Q: The target is a rhodanese domain-containing protein from Bacteroidota: MKKIFLLLLPYLFCSLGCTAQKAIRMKSVEAQNFIKNNKELVIIDVRTPEEFEEGHLKGAINIDVKKSDFEEQIAKLDTSKTYLVYCRSGRRSAGAVRIMHNKNFKSLYEISDGFMGWANKGLPVEK

The starting binder is a nanobody: QVQLQESGGGTVQPGGSLKLSCSAAPESFSSLRMMGWFRQAPGQEREFVAGIFWSIGLTYYADSVKGRFTISRDNAMNAVYLQMNSVKAEDTAVYYCAASLSNSLIVRPSYFDYWGQGTQVTVSS

Folding the sequences together gives this model.
Amino acid sequence: MKKIFLLLLPYLFCSLGCTAQKAIRMKSVEAQNFIKNNKELVIIDVRTPEEFEEGHLKGAINIDVKKSDFEEQIAKLDTSKTYLVYCRSGRRSAGAVRIMHNKNFKSLYEISDGFMGWANKGLPVEK
Amino acid sequence: QVQLQESGGGTVQPGGSLKLSCSAAPESFSSLRMMGWFRQAPGQEREFVAGIFWSIGLTYYADSVKGRFTISRDNAMNAVYLQMNSVKAEDTAVYYCAASLSNSLIVRPSYFDYWGQGTQVTVSS
Repeated sequence: MKKIFLLLLPYLFCSLGCTAQKAIRMKSVEAQNFIKNNKELVIIDVRTPEEFEEGHLKGAINIDVKKSDFEEQIAKLDTSKTYLVYCRSGRRSAGAVRIMHNKNFKSLYEISDGFMGWANKGLPVEK
Repeated sequence: QVQLQESGGGTVQPGGSLKLSCSAAPESFSSLRMMGWFRQAPGQEREFVAGIFWSIGLTYYADSVKGRFTISRDNAMNAVYLQMNSVKAEDTAVYYCAASLSNSLIVRPSYFDYWGQGTQVTVSS
């Protein structure tokens, strides 16, 4: 009973925290299906330009979250569109979606295992 | 070499509307990733106005023009437009069309590879 209750508490807090989290998270295979079913989706790669040029998701746009002007650049986008955000492993994209949420982006999704997960699953990459 | 050609500049009253156009030869558009509009008032640096990612049509705007200006593209005409509504005296400038080979979001003039000659927009009563 205590062990089950403790497990439910983390899941319950994660669920409530996920509602307060800044984006809906999914892994790479799920994200590929999401992209196929949502042709108006905007895919944001928040890695460096160098990482992007070496390979990225088809149709992705690069906005480097580590650049000092990231918030200024992201503020220029239409906040009503649906965005799918990723980085290499998930850490940088979590920061990016927090910023976008604070700027009233209405519909945010994140690839939780990043480009590493995408490439490891052999999913399509473009240069 | 990409050559961009602007048109549609002129004089407009405060609160009025004006539409700028930018075109290039069809072959030139195959390599372009982004296009945008910049402007330069006398004694000032060239500043970003609006941009569009060519392949997906995603638009972005400077805060000073958001809600008043609209950038758009016409794939059939290989053209980019800037619809200027509710113009103000501060919109008076030479407007430049620019294009980039990069799909990275950029707003600085030094990151754009190709430029038009510029077209004057004057907001006066």

Where do they meet?

A: The structures, and every verdict on binding, are computed rather than measured. Numbering is sequential along each chain, not an antibody scheme. The binder's CDR3 forms backbone hydrogen bonds with target Asn62, on a strand. CDR2 covers target Val42, Ile61 and Leu77, and several binder residues gather around target Lys76, on a helix.

Q: What do S104T and L105W do to the strength of the complex?

A: They are predicted to weaken it. Binder Ser104 hydrogen-bonds to target Asn62, while binder Leu105 nestles against target Ile63, Gln73 and Leu77. The new design has no reliable placement. Tryptophan may be too bulky here, though neither mutation is tested alone.

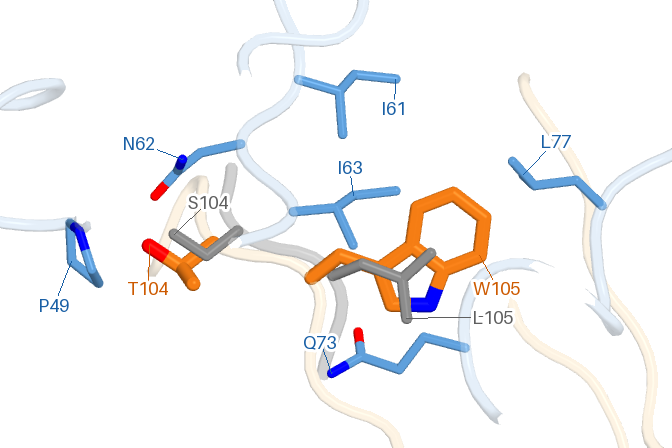
L105W and S104T near target Asn62, Ile63 and Leu77, with old side chains gray, new ones orange and target residues blue. The close-ups each come from a single predicted structure, whose polar contacts are dashed; the text follows the consensus of the predictions, so the two can differ.

Q: In the model, do Y60S and N103M tighten or loosen the complex?

A: They loosen it. Binder Tyr60 rests against target Lys76, and binder Asn103 hydrogen-bonds to the backbone of target Ala60 and Asn62. Serine is much smaller than tyrosine and methionine lacks asparagine's amide, which may explain why no clear binding mode emerges.

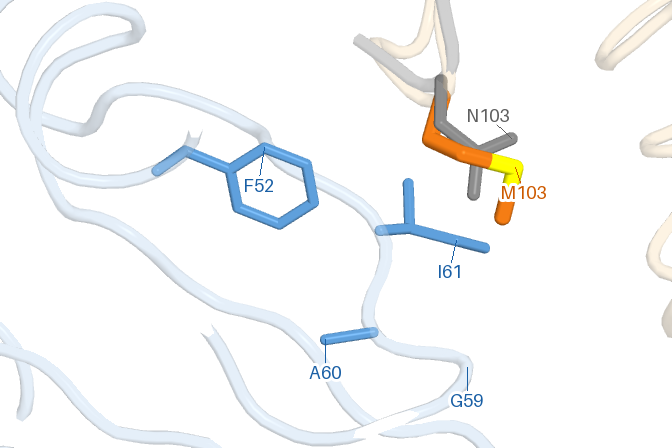
N103M beside target Phe52, Ala60 and Ile61.

Q: Y60F and L105P would impair recognition of the target. True?

A: True, predicted recognition suffers, and the binder's position becomes uncertain. Binder Leu105 pairs its backbone with target Asn62. Proline has no backbone NH and constrains the loop, making it a likelier cause than the lost tyrosine hydroxyl.

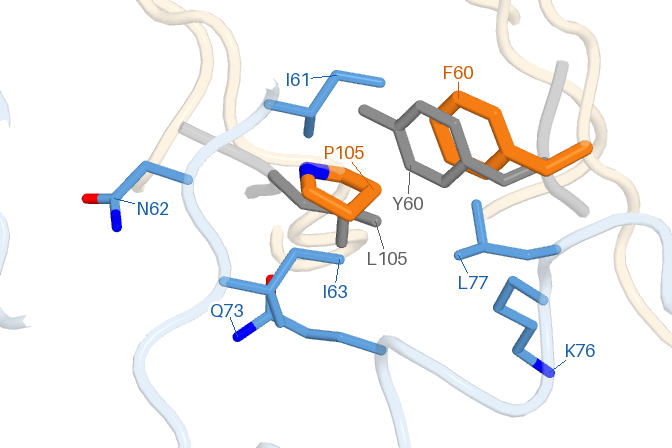
L105P and Y60F with target Asn62, Ile63 and Lys76.

Q: How do F53M and L58Y affect the strength of the complex?

A: The modelled complex is weaker. In the binder's CDR2, Phe53 lies against target Ile61, and Leu58 against target Val42, Leu77 and Lys81. Reshaping both may spoil a hydrophobic fit, but there is no dependable structure to confirm it.

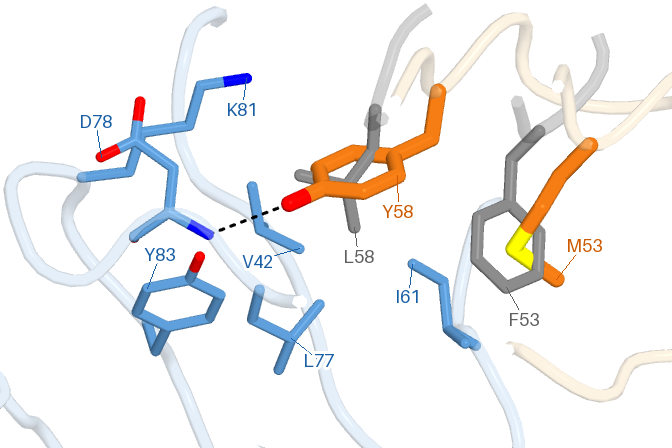
L58Y and F53M near target Val42, Ile61 and Leu77.

Q: Do Y60W and N103L tighten or loosen the complex?

A: They loosen it in the prediction, leaving the docking unresolved. A larger ring must fit beside target Lys76, and leucine's side chain cannot hydrogen-bond to the backbone of target Ala60. Either could contribute.

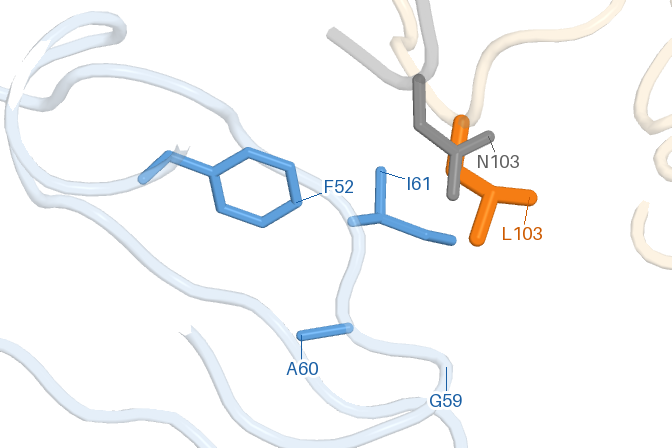
N103L beside target Phe52, Ala60 and Ile61.

Q: F53L and L105H would impair recognition. Is that so?

A: Yes, recognition is expected to decline, and no convincing arrangement appears. The binder gives up its aromatic ring at target Ile61 and brings a polar one to target Ile63 and Leu77, plausibly a poor match for those nonpolar side chains.

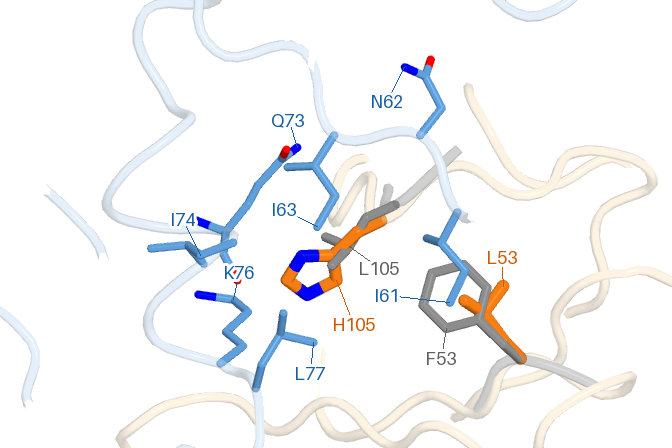
L105H and F53L, laid onto the earlier pose, with target Ile61, Ile63 and Leu77.

Q: What do N103G and V107I do to binding strength?

A: Nothing notable is predicted, so the starting design remains the running best. Binder Gly103 keeps the backbone bond with target Asn62 but loses the one to Ala60. Binder Ile107 reaches target Glu72 as well as Lys76, and binder Arg108 gains a salt bridge with target Asp69. The gains and the loss may cancel.

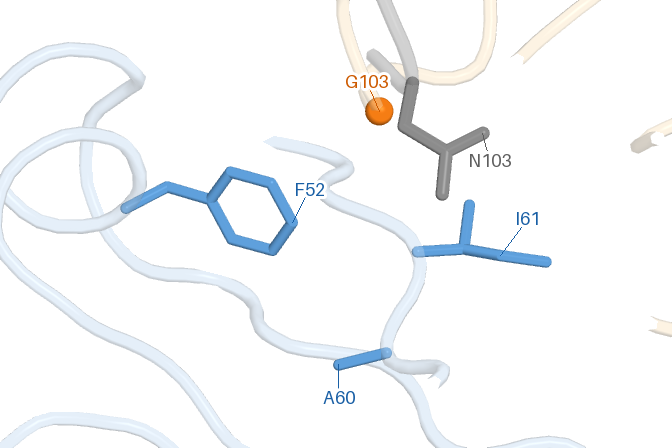
N103G near target Phe52, Ala60 and Ile61.

Q: Is the modelled complex tighter or looser with S55N and I106T?

A: The model makes it tighter, and this becomes the running best. Neither original residue touches the target steadily. Binder Asn55 still does not, and Thr106 only grazes target Gln73. Elsewhere, binder Ser104 settles against target Asn62, and binder Arg108 forms a salt bridge with target Asp69. The mutated residues' own contacts hardly explain the gain, which may be indirect.

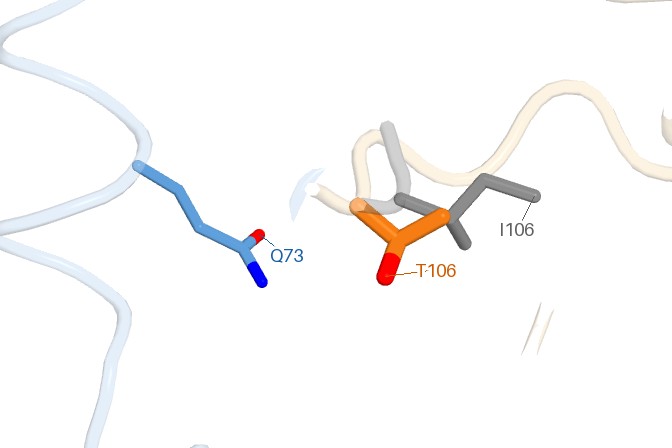
I106T beside target Gln73.

Q: Adding F53W and N103G would impair recognition. True?

A: True, predicted recognition falls sharply, with no trustworthy placement. In the running best, binder Phe53 meets target Ile61, and binder Asn103 meets target Phe52 and Asn62. Glycine was tolerated earlier in another combination, so suspicion leans toward the bulkier tryptophan.

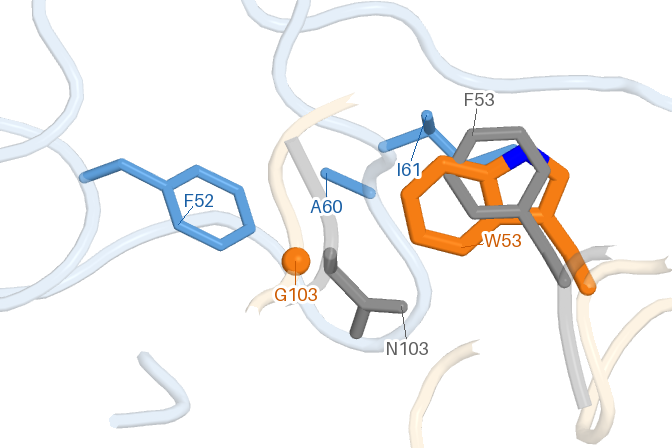
N103G and F53W with target Phe52, Ala60 and Ile61.

Q: What happens to the strength of the complex with F53S and L58K?

A: It is predicted to drop greatly, and the binder finds no definite position. Serine removes the ring covering target Ile61, while lysine brings positive charge toward target Val42, Leu77 and Lys81. Both seem ill suited to a hydrophobic patch bordered by a lysine.

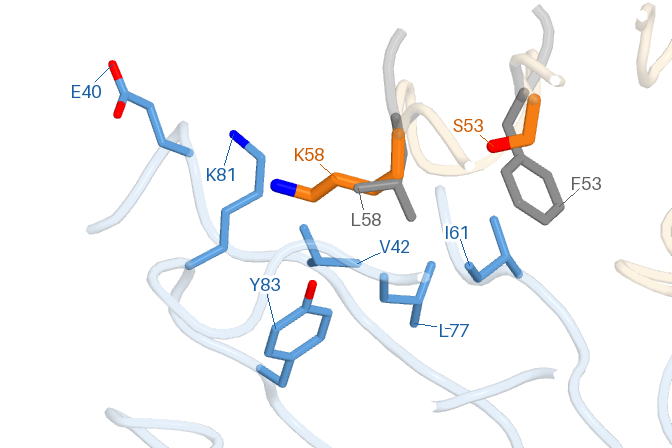
L58K and F53S, laid onto the earlier pose, near target Val42, Ile61 and Lys81.

Q: Do L105I and T106S tighten or loosen the complex?

A: They loosen the computed complex severely, leaving its geometry in doubt. Binder Thr106 only brushes target Gln73, whereas binder Leu105 supplies both packing and a backbone bond to target Asn62. Isoleucine branches next to the backbone and might disturb that fit, though serine could also undo an indirect benefit of threonine.

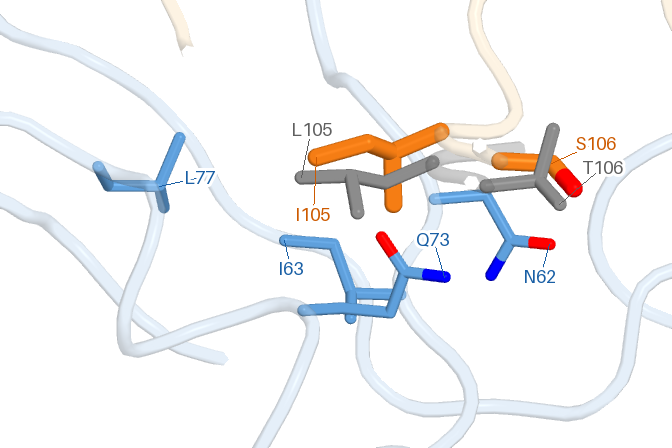
L105I and T106S with target Asn62, Ile63, Gln73 and Leu77.

Q: L58R and Y111M would impair recognition. True or not?

A: True, and the predicted loss is large. No credible docking remains. Binder Tyr111 makes only glancing contact with target Lys67, so the likelier problem is replacing binder Leu58 with a charged side chain beside target Val42, Leu77 and Lys81.

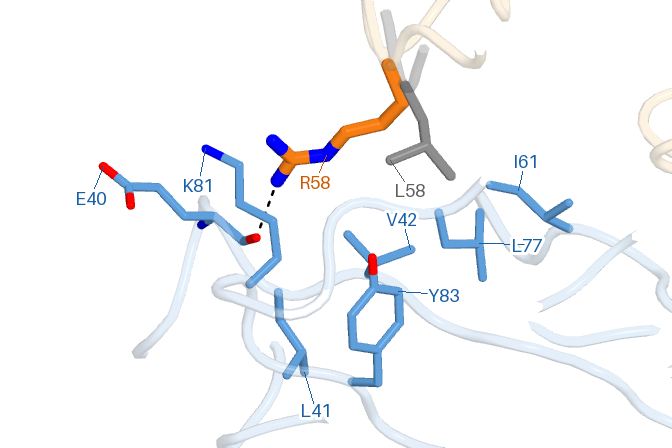
L58R near target Val42, Leu77 and Lys81.

Q: What do V107T and R108K do to the strength of the complex?

A: They strengthen it in the model, and both join the running best. Binder Thr107 keeps valine's contact with target Lys76 and adds a hydrogen bond to target Gln73. Binder Lys108 only skims target Asp69, where arginine made a salt bridge. The new hydrogen bond may outweigh that loss, but the two effects are not separated.

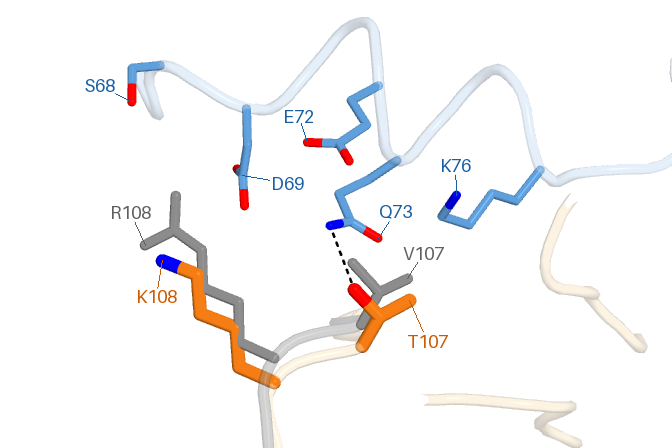
V107T and R108K with target Asp69, Gln73 and Lys76.

Q: Do F53I and N103S make the complex tighter or looser?

A: Much looser, by prediction, with no settled orientation. Isoleucine is hydrophobic but lacks the flat face binder Phe53 offers target Ile61. Serine shortens the binder side chain lying against target Phe52. Either could be responsible.

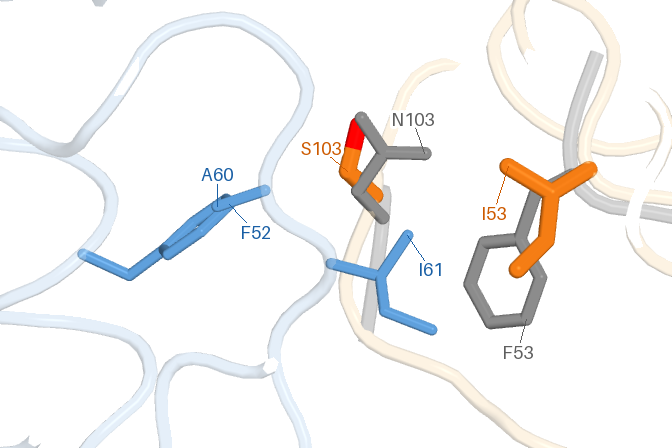
N103S and F53I near target Phe52, Ala60 and Ile61.

Q: S104V and L105F would impair recognition. True?

A: Not true; predicted recognition improves, giving a new running best. Binder Val104 trades serine's hydrogen bond for packing against target Pro49, Phe52 and Asn62. Binder Phe105 retains leucine's backbone bond and contacts while also reaching target Lys76. Binder Asn103 regains its bond to target Ala60 and touches target Ile61, and binder Ile56 takes over target Val42 from binder Leu58. Together, the mutations probably bury more nonpolar surface.

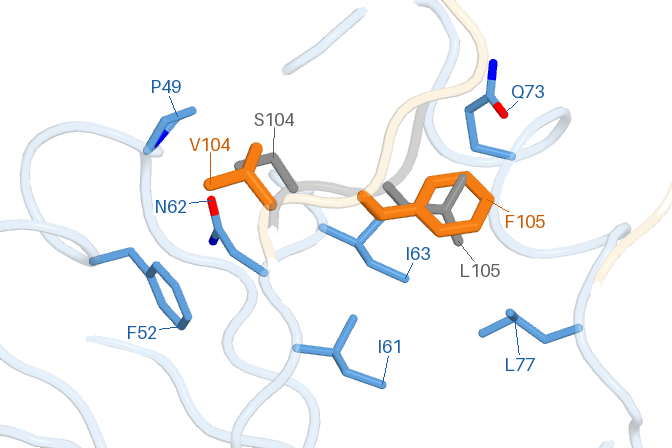
L105F and S104V with target Pro49, Phe52, Asn62, Ile63 and Leu77.

Q: How do L58F and N103S change the strength of the complex?

A: They are predicted to weaken it greatly, so neither is kept. Binder Phe58 adds target Val42, Ile61 and Tyr83 to leucine's contacts, and binder Phe105 reaches target Ile61. Binder Ser103 keeps the backbone bond to target Asn62 but exchanges target Ala60 and Ile61 for Phe52. Meanwhile, binder Ile56, Tyr60 and Val104 lose contact with target Val42, Lys76 and Phe52, respectively. The larger ring may gain its contacts at its neighbours' expense, or the lost hydrogen bond may matter.

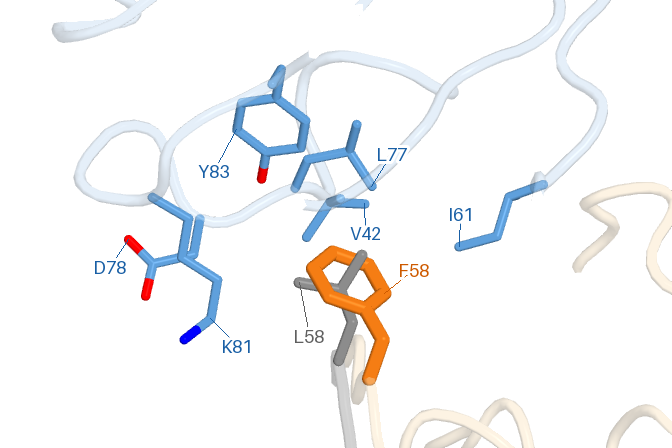
L58F among target Val42, Ile61, Leu77, Lys81 and Tyr83.

Q: Which design is best overall?

A: The one carrying S55N, S104V, L105F, I106T, V107T and R108K. It is predicted to bind far better than the start, with a confidently modelled interface.

Its sequence is: QVQLQESGGGTVQPGGSLKLSCSAAPESFSSLRMMGWFRQAPGQEREFVAGIFWNIGLTYYADSVKGRFTISRDNAMNAVYLQMNSVKAEDTAVYYCAASLSNVFTTKPSYFDYWGQGTQVTVSS

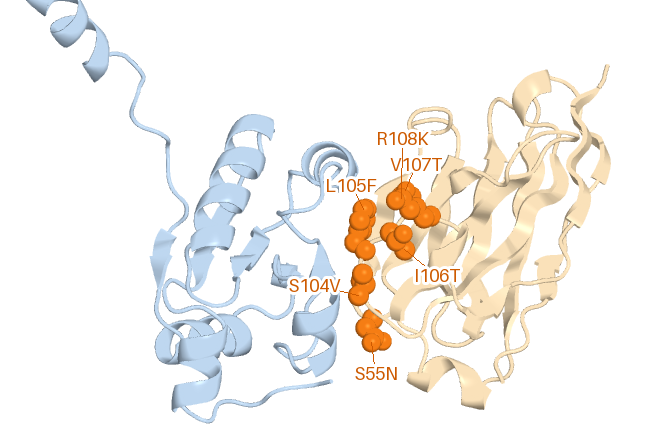
The whole final complex, with the target pale blue, the binder pale orange and side chains that differ from the start as orange spheres.

Q: What does this target want from a binder?

A: The predictions favor a CDR3 that pairs its backbone with target Asn62 through binder positions 103 and 105, with hydrophobic packing alongside. Binder Asn103 bonds to target Ala60, Val104 covers target Pro49 and Phe52, and Phe105 lies against target Ile63, Gln73, Lys76 and Leu77. Threonine appears to suit binder positions 106 and 107, although in the final model Thr107 keeps only its contact with target Lys76.

In CDR2, they favor keeping binder Phe53 and Ile56 over target Ile61, Leu58 against target Leu77 and Lys81, and Tyr60 on target Lys76. Every design that alters binder position 53, 58 or 60 fares worse. Because the mutations come in pairs, individual blame remains an inference, but the predictions discourage positive charge or aromatic bulk at binder position 58, and tryptophan, proline, histidine or isoleucine at 105.